# Changes to a minibinder against a peptidase

A histidine in a long loop marked the site on the target, a peptidase, with a partly hydrophobic helix and several arginines around it. The starting binder had 68 residues in three helices. Binding was never measured, and all structures and outcomes here came from computational prediction.

Target sequence: MTTPVNLEYPFTQRWLAQNSPANRVPSHGTTVFATTYAIDFVPVSDTGRTALFGLGSLLRAEPPDRFTGFRRPILSPLDGVVVAVHDGEPDHHAYRGFSSLGYALTQRQRVAGGWAGLAGNHVFIEQGGVIVALCHLARGSIAVRLGQDIRTGDMLGECGNSGNSTEPHLHLQAITDARIDRARALPLTFGGELPRNRDIVDPPRRRHDRPGRPR

Starting binder: SEEEKKEIYELLFAILSRIAKILARLFDDDRLYDLADFFQNAYNNLFLGDGDFEEFFDRNFYDFFKNR

Modelled complex:
């Protein structure tokens, strides 16, 4: 019985799905670092935009705090235990225009730094032999410690632009081992479904309403 | 040489991915976003992959453009 790892979305508010395995497997073009079923989410405004795109965006790199989704809370998508924490990687400028050509040319350099260079700041949560990795977190934002018990919805950190990332977004993958060089990718779903590329998801916020009692 | 060809294709796909992404943002066009994703995936397959690039490209290129 082969069942995808079913998660809750690790955030609230509007996010755009990118590099979804619903569209293509391997979703990022490669199986390296157990990314076969990984998915990306880009935080967007109520109008579906990350930041205004104009002439400045074409001609120069943009600071990450210009983006509406930079530092949005990232929440645990499952109950489990924190089995890895990596922090300290800088949040670099975003590259959405012609400056992205220069960013692409330095990708070999970032790969040479291994998993941490590509993933940036990240947290692994484990339950039952499944590990979920949440990557590209903002520097200094990780709010959990190695070995900490975690519940679905607990704060892990904030969306950043660390590692191999051209604009603020979240990279998520489910894997079998905390050692990325030995891990295998696991398929995943969110509430039993998997968004397609450019779908906007808007997970509900926690409700404080108490259920009414029938009379 | 084969290594020189691989490096040329890696550079080509990286550049095409970025150009397609810029155009996608300018025109707000989902097909251009999909094209950018295809080129980025081709780059990742060549540079990071341990599989058969020709099989990857033939499968994904043909399916991508035939069904558009």
């Amino acid at each position: 019985m082969t069942t995808p790892v079913n998660l809750e979305y690790p955030f609230t508010q509007r996010w755009l799905a990118q590099n979804s395995p619903a569209n293509r497997v391997p979703s990022h073009g490669t199986t390296v670092f157990a990314t076969t079923y990984a998915i990306d989410f880009v935080p967007v405004s109520d109008t579906g935009r990350t930041a205004l795109f104009g002439l400045g965006s074409l001609l120069r790199a943009e600071p990450p705090d210009r983006f509406t989704g930079f530092r949005r809370p990232i929440l645990s998508p499952l109950d489990g235990v924190v089995v890895a924490v990596h922090d300290g990687e800088p949040d670099h400028h975003a590259y959405r225009g012609f400056s992205s050509l220069g960013y692409a040319l330095t990708q070999r350099q970032r790969v040479a730094g291994g998993w941490a260079g590509l993933a940036g700041n990240h947290v692994f949560i484990e339950q039952g032999g499944v590990i979920v990795a949440l990557c590209h977190l903002a520097r200094g934002s990780i709010a959990v410690r190695l070995g900490q018990d975690i519940r679905t919805g607990d704060m892990l950190g904030e969306c950043g632009n660390s590692g191999n990332s051209t604009e603020p977004h979240l990279h998520l993958q489910a894997i079998t081992d905390a050692r990325i060089d030995r891990a295998r990718a696991l398929p995943l779903t969110f509430g039993g479904e998997l968004p397609r590329n450019r779908d906007i998801v808007d997970p509900p916020r926690r409700r404080h309403d108490r259920p009414g009692r029938p009379r | 040489s084969e290594e020189e060809k691989k490096e040329i294709y890696e550079l080509l796909f990286a550049i095409l991915s970025r150009i397609a992404k810029i155009l996608a943002r300018l025109f707000d066009d989902d097909r251009l976003y999909d094209l950018a994703d295809f080129f980025q995936n081709a780059y990742n397959n060549l540079f990071l992959g341990d599989g058969d690039f020709e099989e990857f490209f033939d499968r994904n290129f043909y399916d991508f453009f035939k069904n558009r």

Each candidate was made from the current lead, the best design up to that point.

## E10->D + D28->L

Binder E10, in the first helix, formed a salt bridge with target R108, while the binder's loop residue D28 had no stable partner. For this variant, binding was expected to be weaker than the starting design's, and both changes were dropped.

The binder could not be placed reliably on the target. The shorter aspartate may have reached R108 poorly, or leucine may have suited the loop badly, but neither change was tried alone.

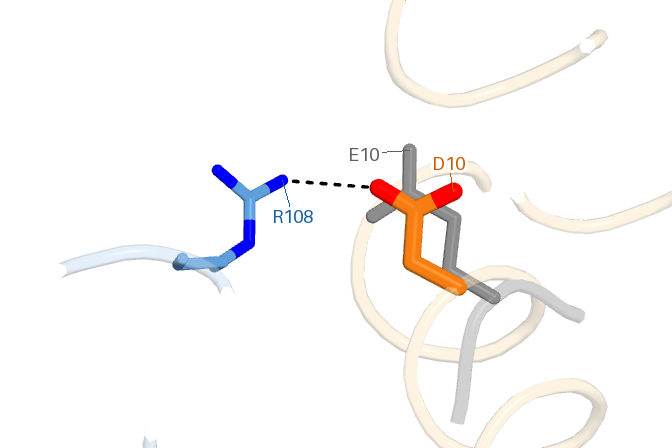
E10->D beside target R108, with the old side chain gray, the new one orange and the target residue blue. These views use one predicted model apiece and draw its polar contacts as dashes; a bond that most other predictions lack is treated as absent in the text.

## E7->R

Binder E7, in the first helix, only grazed target R108. Changing it to arginine left the predicted grip as it was, and E7 was retained. The new positive charge lay close to R108, but a flexible side chain at the interface's edge could probably accommodate the repulsion.

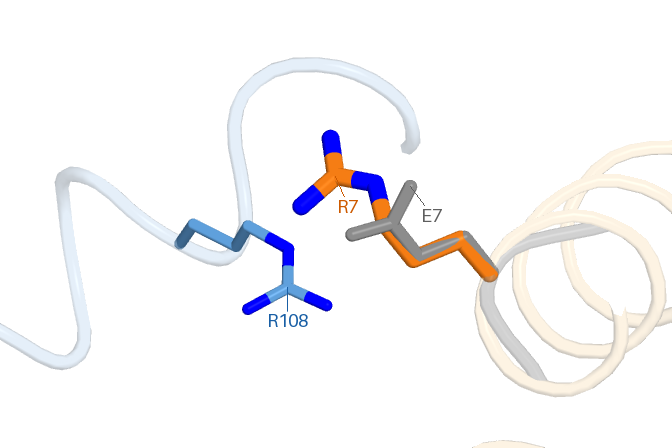
E7->R beside target R108.

## N41->A

Binder N41, in the second helix, lay against target H28 and G29 and hydrogen-bonded to the G29 backbone. With alanine in place, the binder was predicted to outbind the current lead by a wide margin, and this candidate became the lead.

A41 rested on target R24 and H28. Elsewhere, binder D37 met target Q18, binder Q40 hydrogen-bonded to target Q107, and binder F56 reached target R24. The small methyl group probably let the helix settle against the target loop, more than repaying the lost hydrogen bond.

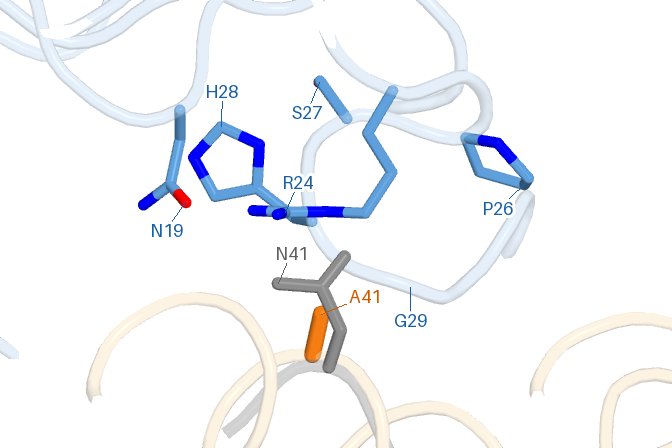
N41->A among target N19, R24, P26, S27, H28 and G29.

## A41->L

Binder A41 touched target R24 and H28. For the leucine variant, binding was expected to be far weaker than the current lead's, so alanine stayed.

L41 kept both contacts and added target G29, and binder F47 gained target Q107. However, binder R18, D37 and Q40 lost their contacts with target A104, Q18 and Q107, respectively. The added bulk likely pushed the binder out of its close fit.

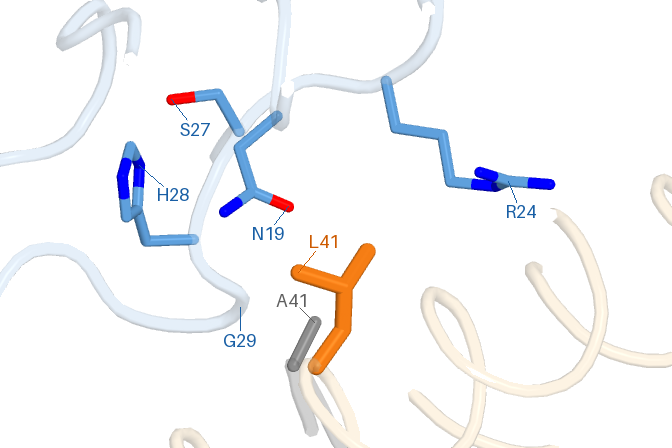
A41->L among target N19, R24, S27, H28 and G29.

## N60->Q

Binder N60, in the third helix, leaned on target R24. Lengthening it to glutamine loosened the predicted grip, and the change was discarded.

Q60 still touched R24, but binder F56 no longer did, and binder D37 and Q40 lost target Q18 and Q107. The extra methylene may have disturbed how the whole binder sat.

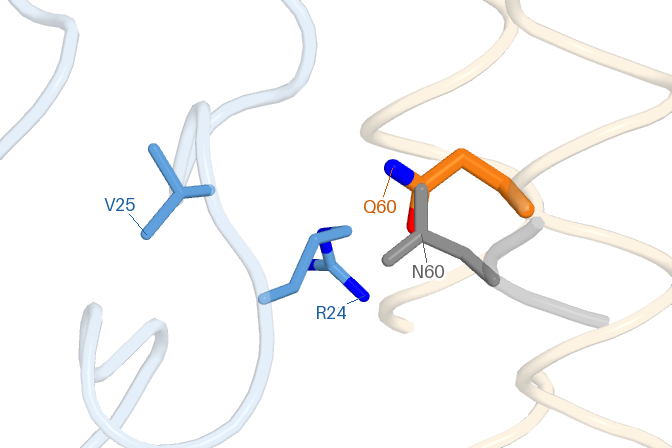
N60->Q beside target R24 and V25.

## D50->E

Binder D50, in a loop, lay against target T30, T31 and V32, hydrogen-bonding to both threonines and the T31 backbone. With glutamate in place, the modelled binder appeared to match the current lead, which was kept.

E50 held no lasting contact, while binder N45 settled against target G29 and binder L48 against target V111. Those gains may have offset the loss, or the hydrogen bonds may have been worth little in competition with water.

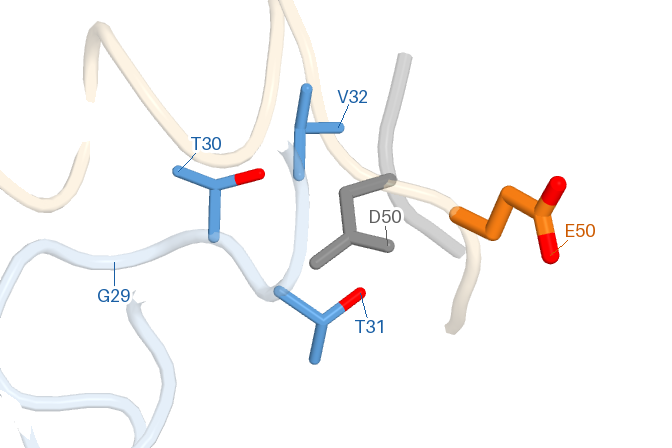
D50->E beside target G29, T30, T31 and V32.

## R25->W + D50->A

Binder R25, in the first helix, touched target F53 and R96 and formed a salt bridge with target E167. It also hydrogen-bonded to the R96 backbone, despite their like charges. Binder D50 held target T30 through V32. Binding of this variant was expected to be weaker than the current lead's, and it was set aside.

W25 kept only F53, and A50 merely brushed its former partners. The backbone of binder G49 gained a hydrogen bond to target T30, and binder R68 came near the like-charged target R196. Because other replacements of D50 were tolerated, the lost polar contacts at position 25 were the likelier cause, though this was not isolated.

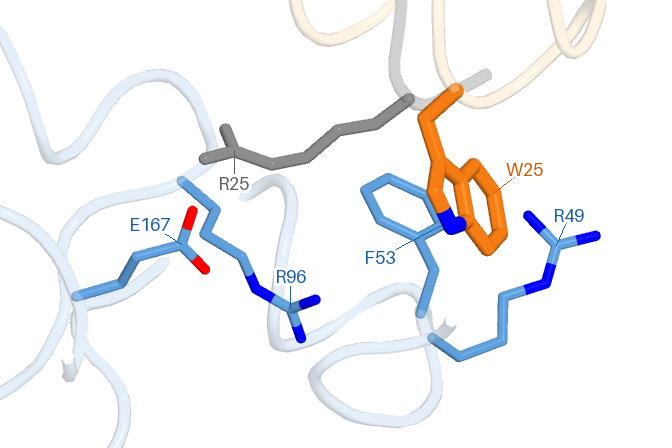
R25->W among target R49, F53, R96 and E167.

## Y33->F

Binder Y33, in the second helix, rested against target R198. Removing its hydroxyl kept the computed grip as it was, and tyrosine stayed. The phenylalanine made the same contact, suggesting that the ring did the work.

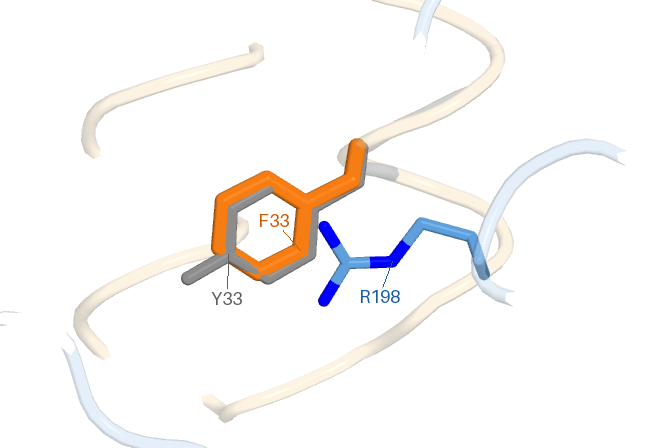
Y33->F beside target R198.

## D50->N

Binder D50 hydrogen-bonded to target T30 and T31 and touched V32. With asparagine in place, the binder was predicted to match the current lead, and the change was not adopted.

N50 kept a hydrogen bond to T31 and contact with V32, while binder N45 and L48 again gained packing against target G29 and V111. The negative charge seemed dispensable here.

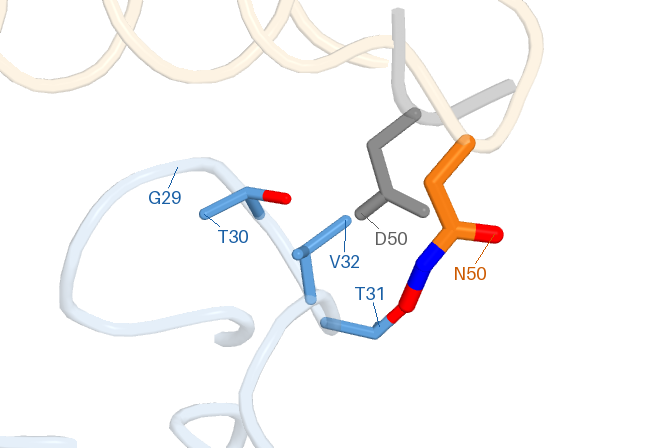
D50->N beside target G29, T30, T31 and V32.

## R25->Y + L48->Y

Binder R25 engaged target F53, R96 and E167, while binder L48, in the second helix, touched target T30 and V32. For the double tyrosine variant, binding was expected to be stronger than the current lead's, and both changes were carried forward.

Y25 stayed against F53 and R96 and hydrogen-bonded to E167. Y48 covered target F33 and V111 as well as T30 and V32. Binder D28 gained a salt bridge with target R49, and binder F47 met target Q107, which lost its hydrogen bond to binder Q40.

Y25 may have relieved repulsion from R96 while preserving a polar link, and Y48 may have filled a hydrophobic patch more fully. Their contributions could not be separated.

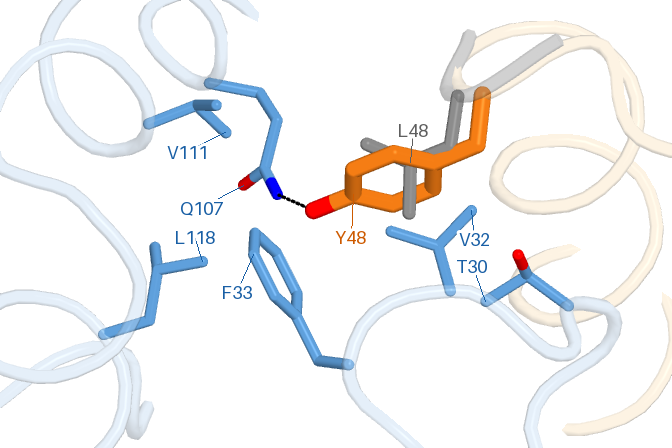
L48->Y among target T30, V32, F33, Q107, V111 and L118.

## A14->I + D37->E

Binder A14, in the first helix, scarcely reached target A104, and binder D37, in the second, hydrogen-bonded to target Q18. Altering both left the predicted grip about the same, so neither change was kept.

I14 rested on A104. E37 traded Q18 for a salt bridge with target R24 and hydrogen bonds to target N197 and the N19 backbone. The cost of ordering and desolvating a longer charged side chain may have cancelled these gains.

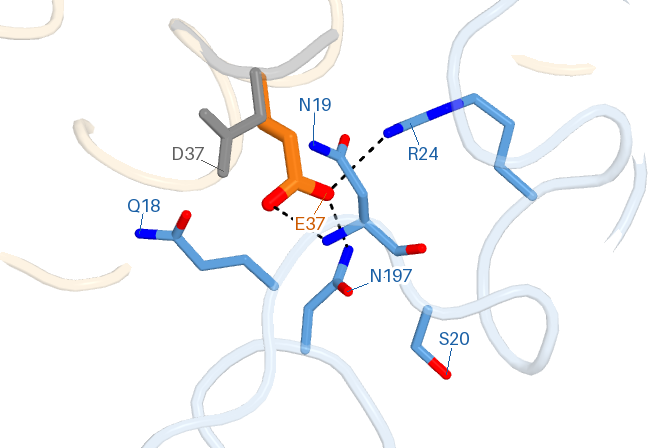
D37->E among target Q18, N19, S20, R24 and N197.

## A41->Q + N60->Q

Binder A41 sat against target R24 and H28, and binder N60 also touched R24. With both glutamines in place, the binder was predicted to fall far short of the current lead, which stood.

Q41 hydrogen-bonded to target N19, R24 and the S27 backbone and pressed against S27 through G29. Q60 kept R24, but binder D37 and F56 lost target Q18 and R24. Crowding at position 41 plausibly outweighed the new bonds, although N60->Q had been unfavorable alone and probably shared the blame.

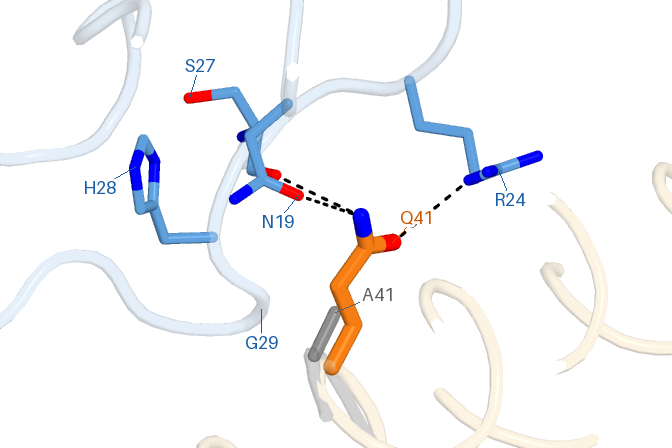
A41->Q among target N19, R24, S27, H28 and G29.

## A14->I

Binder A14 made only glancing contact with target A104. For isoleucine alone, binding was expected to be on par with the current lead's, and alanine remained. I14 again lay against A104, perhaps burying too little surface to matter.

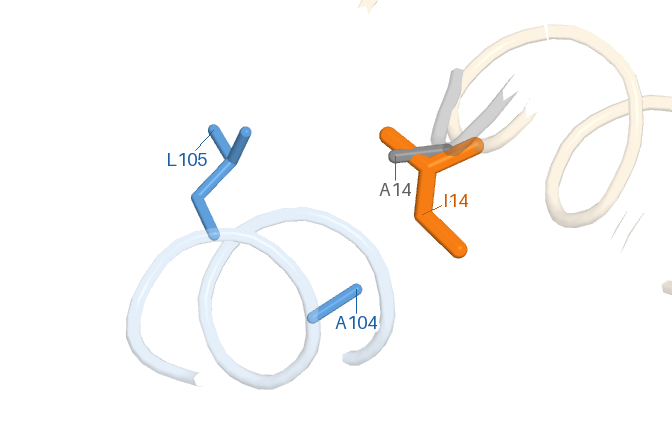
A14->I beside target A104 and L105.

## D52->S + N67->D

Neither binder D52, in a loop, nor binder N67, in the third helix, touched the target consistently. The two changes left the modelled grip as it was and were not kept. The new residues also found no stable partner, which likely explained the result.

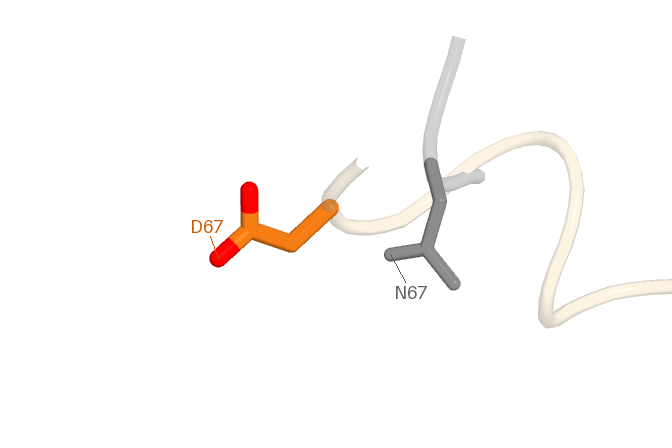
N67->D, with no target residue near enough to draw.

## D34->N

Binder D34, in the second helix, skimmed target N197 and R198. With asparagine in place, the binder appeared in the prediction to match the current lead, so aspartate stayed.

N34 was equally peripheral, suggesting that the charge mattered little. Binder N44 gained target G29, while binder Y48 lost target F33.

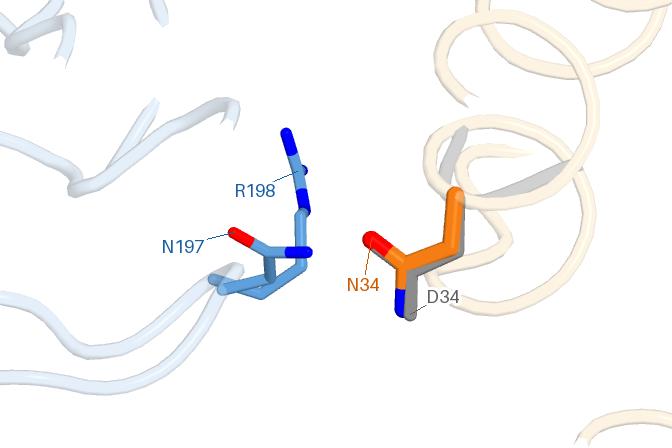
D34->N beside target N197 and R198.

## I19->L

Binder I19, in the first helix, had no persistent target contact. For the leucine variant, binding was expected to be level with the current lead's, and isoleucine was retained. L19 made no such contact either, and this conservative swap probably left the fold undisturbed.

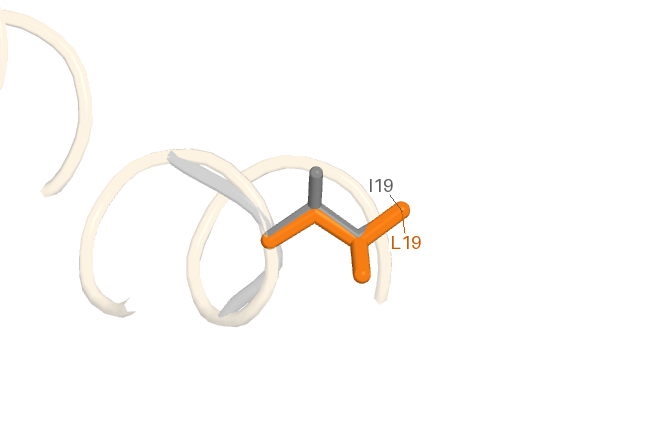
I19->L, with no target residue near enough to draw.

## N41->A + R25->Y + L48->Y

The best design carried these three changes. It was predicted to bind far better than the starting binder, with a confidently modelled interface.

Final binder: SEEEKKEIYELLFAILSRIAKILAYLFDDDRLYDLADFFQAAYNNLFYGDGDFEEFFDRNFYDFFKNR

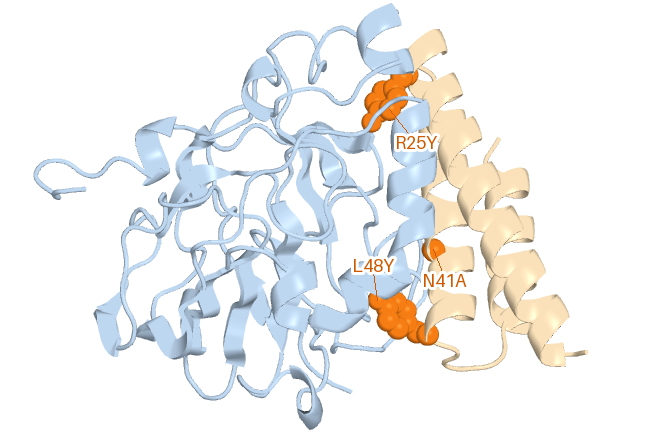
The final complex, with the target pale blue, the binder pale orange and the side chains that differ from the start as orange spheres.

## What the predictions favored

The clearest preference was for a small side chain, alanine, at binder position 41, facing target R24 and H28. Tyrosines at binder positions 25 and 48 were favored as a pair, one combining ring packing on target F53 and R96 with a hydrogen bond to E167, the other covering target T30, V32, F33 and V111.

Around them, the binder's acidic E10, D28 and D30 paired with target R108, R49 and R198, and an aromatic ring at binder position 33 also met R198. The hydrophobic binder residues I15, I22 and F47 lined the target stretch from G97 to V111, while binder N44 and N45 hydrogen-bonded to the backbone of target H28 and G29. Those five residues and D30 were never varied, so their roles were inferred from structure alone.

The predictions disfavored bulk at binder position 41, even when it added local contacts, and glutamine at position 60. The pairs E10->D + D28->L and R25->W + D50->A were also unfavorable. The other changes tried at binder positions 7, 14, 19, 33, 34, 37, 50, 52 and 67 were tolerated but brought no predicted gain.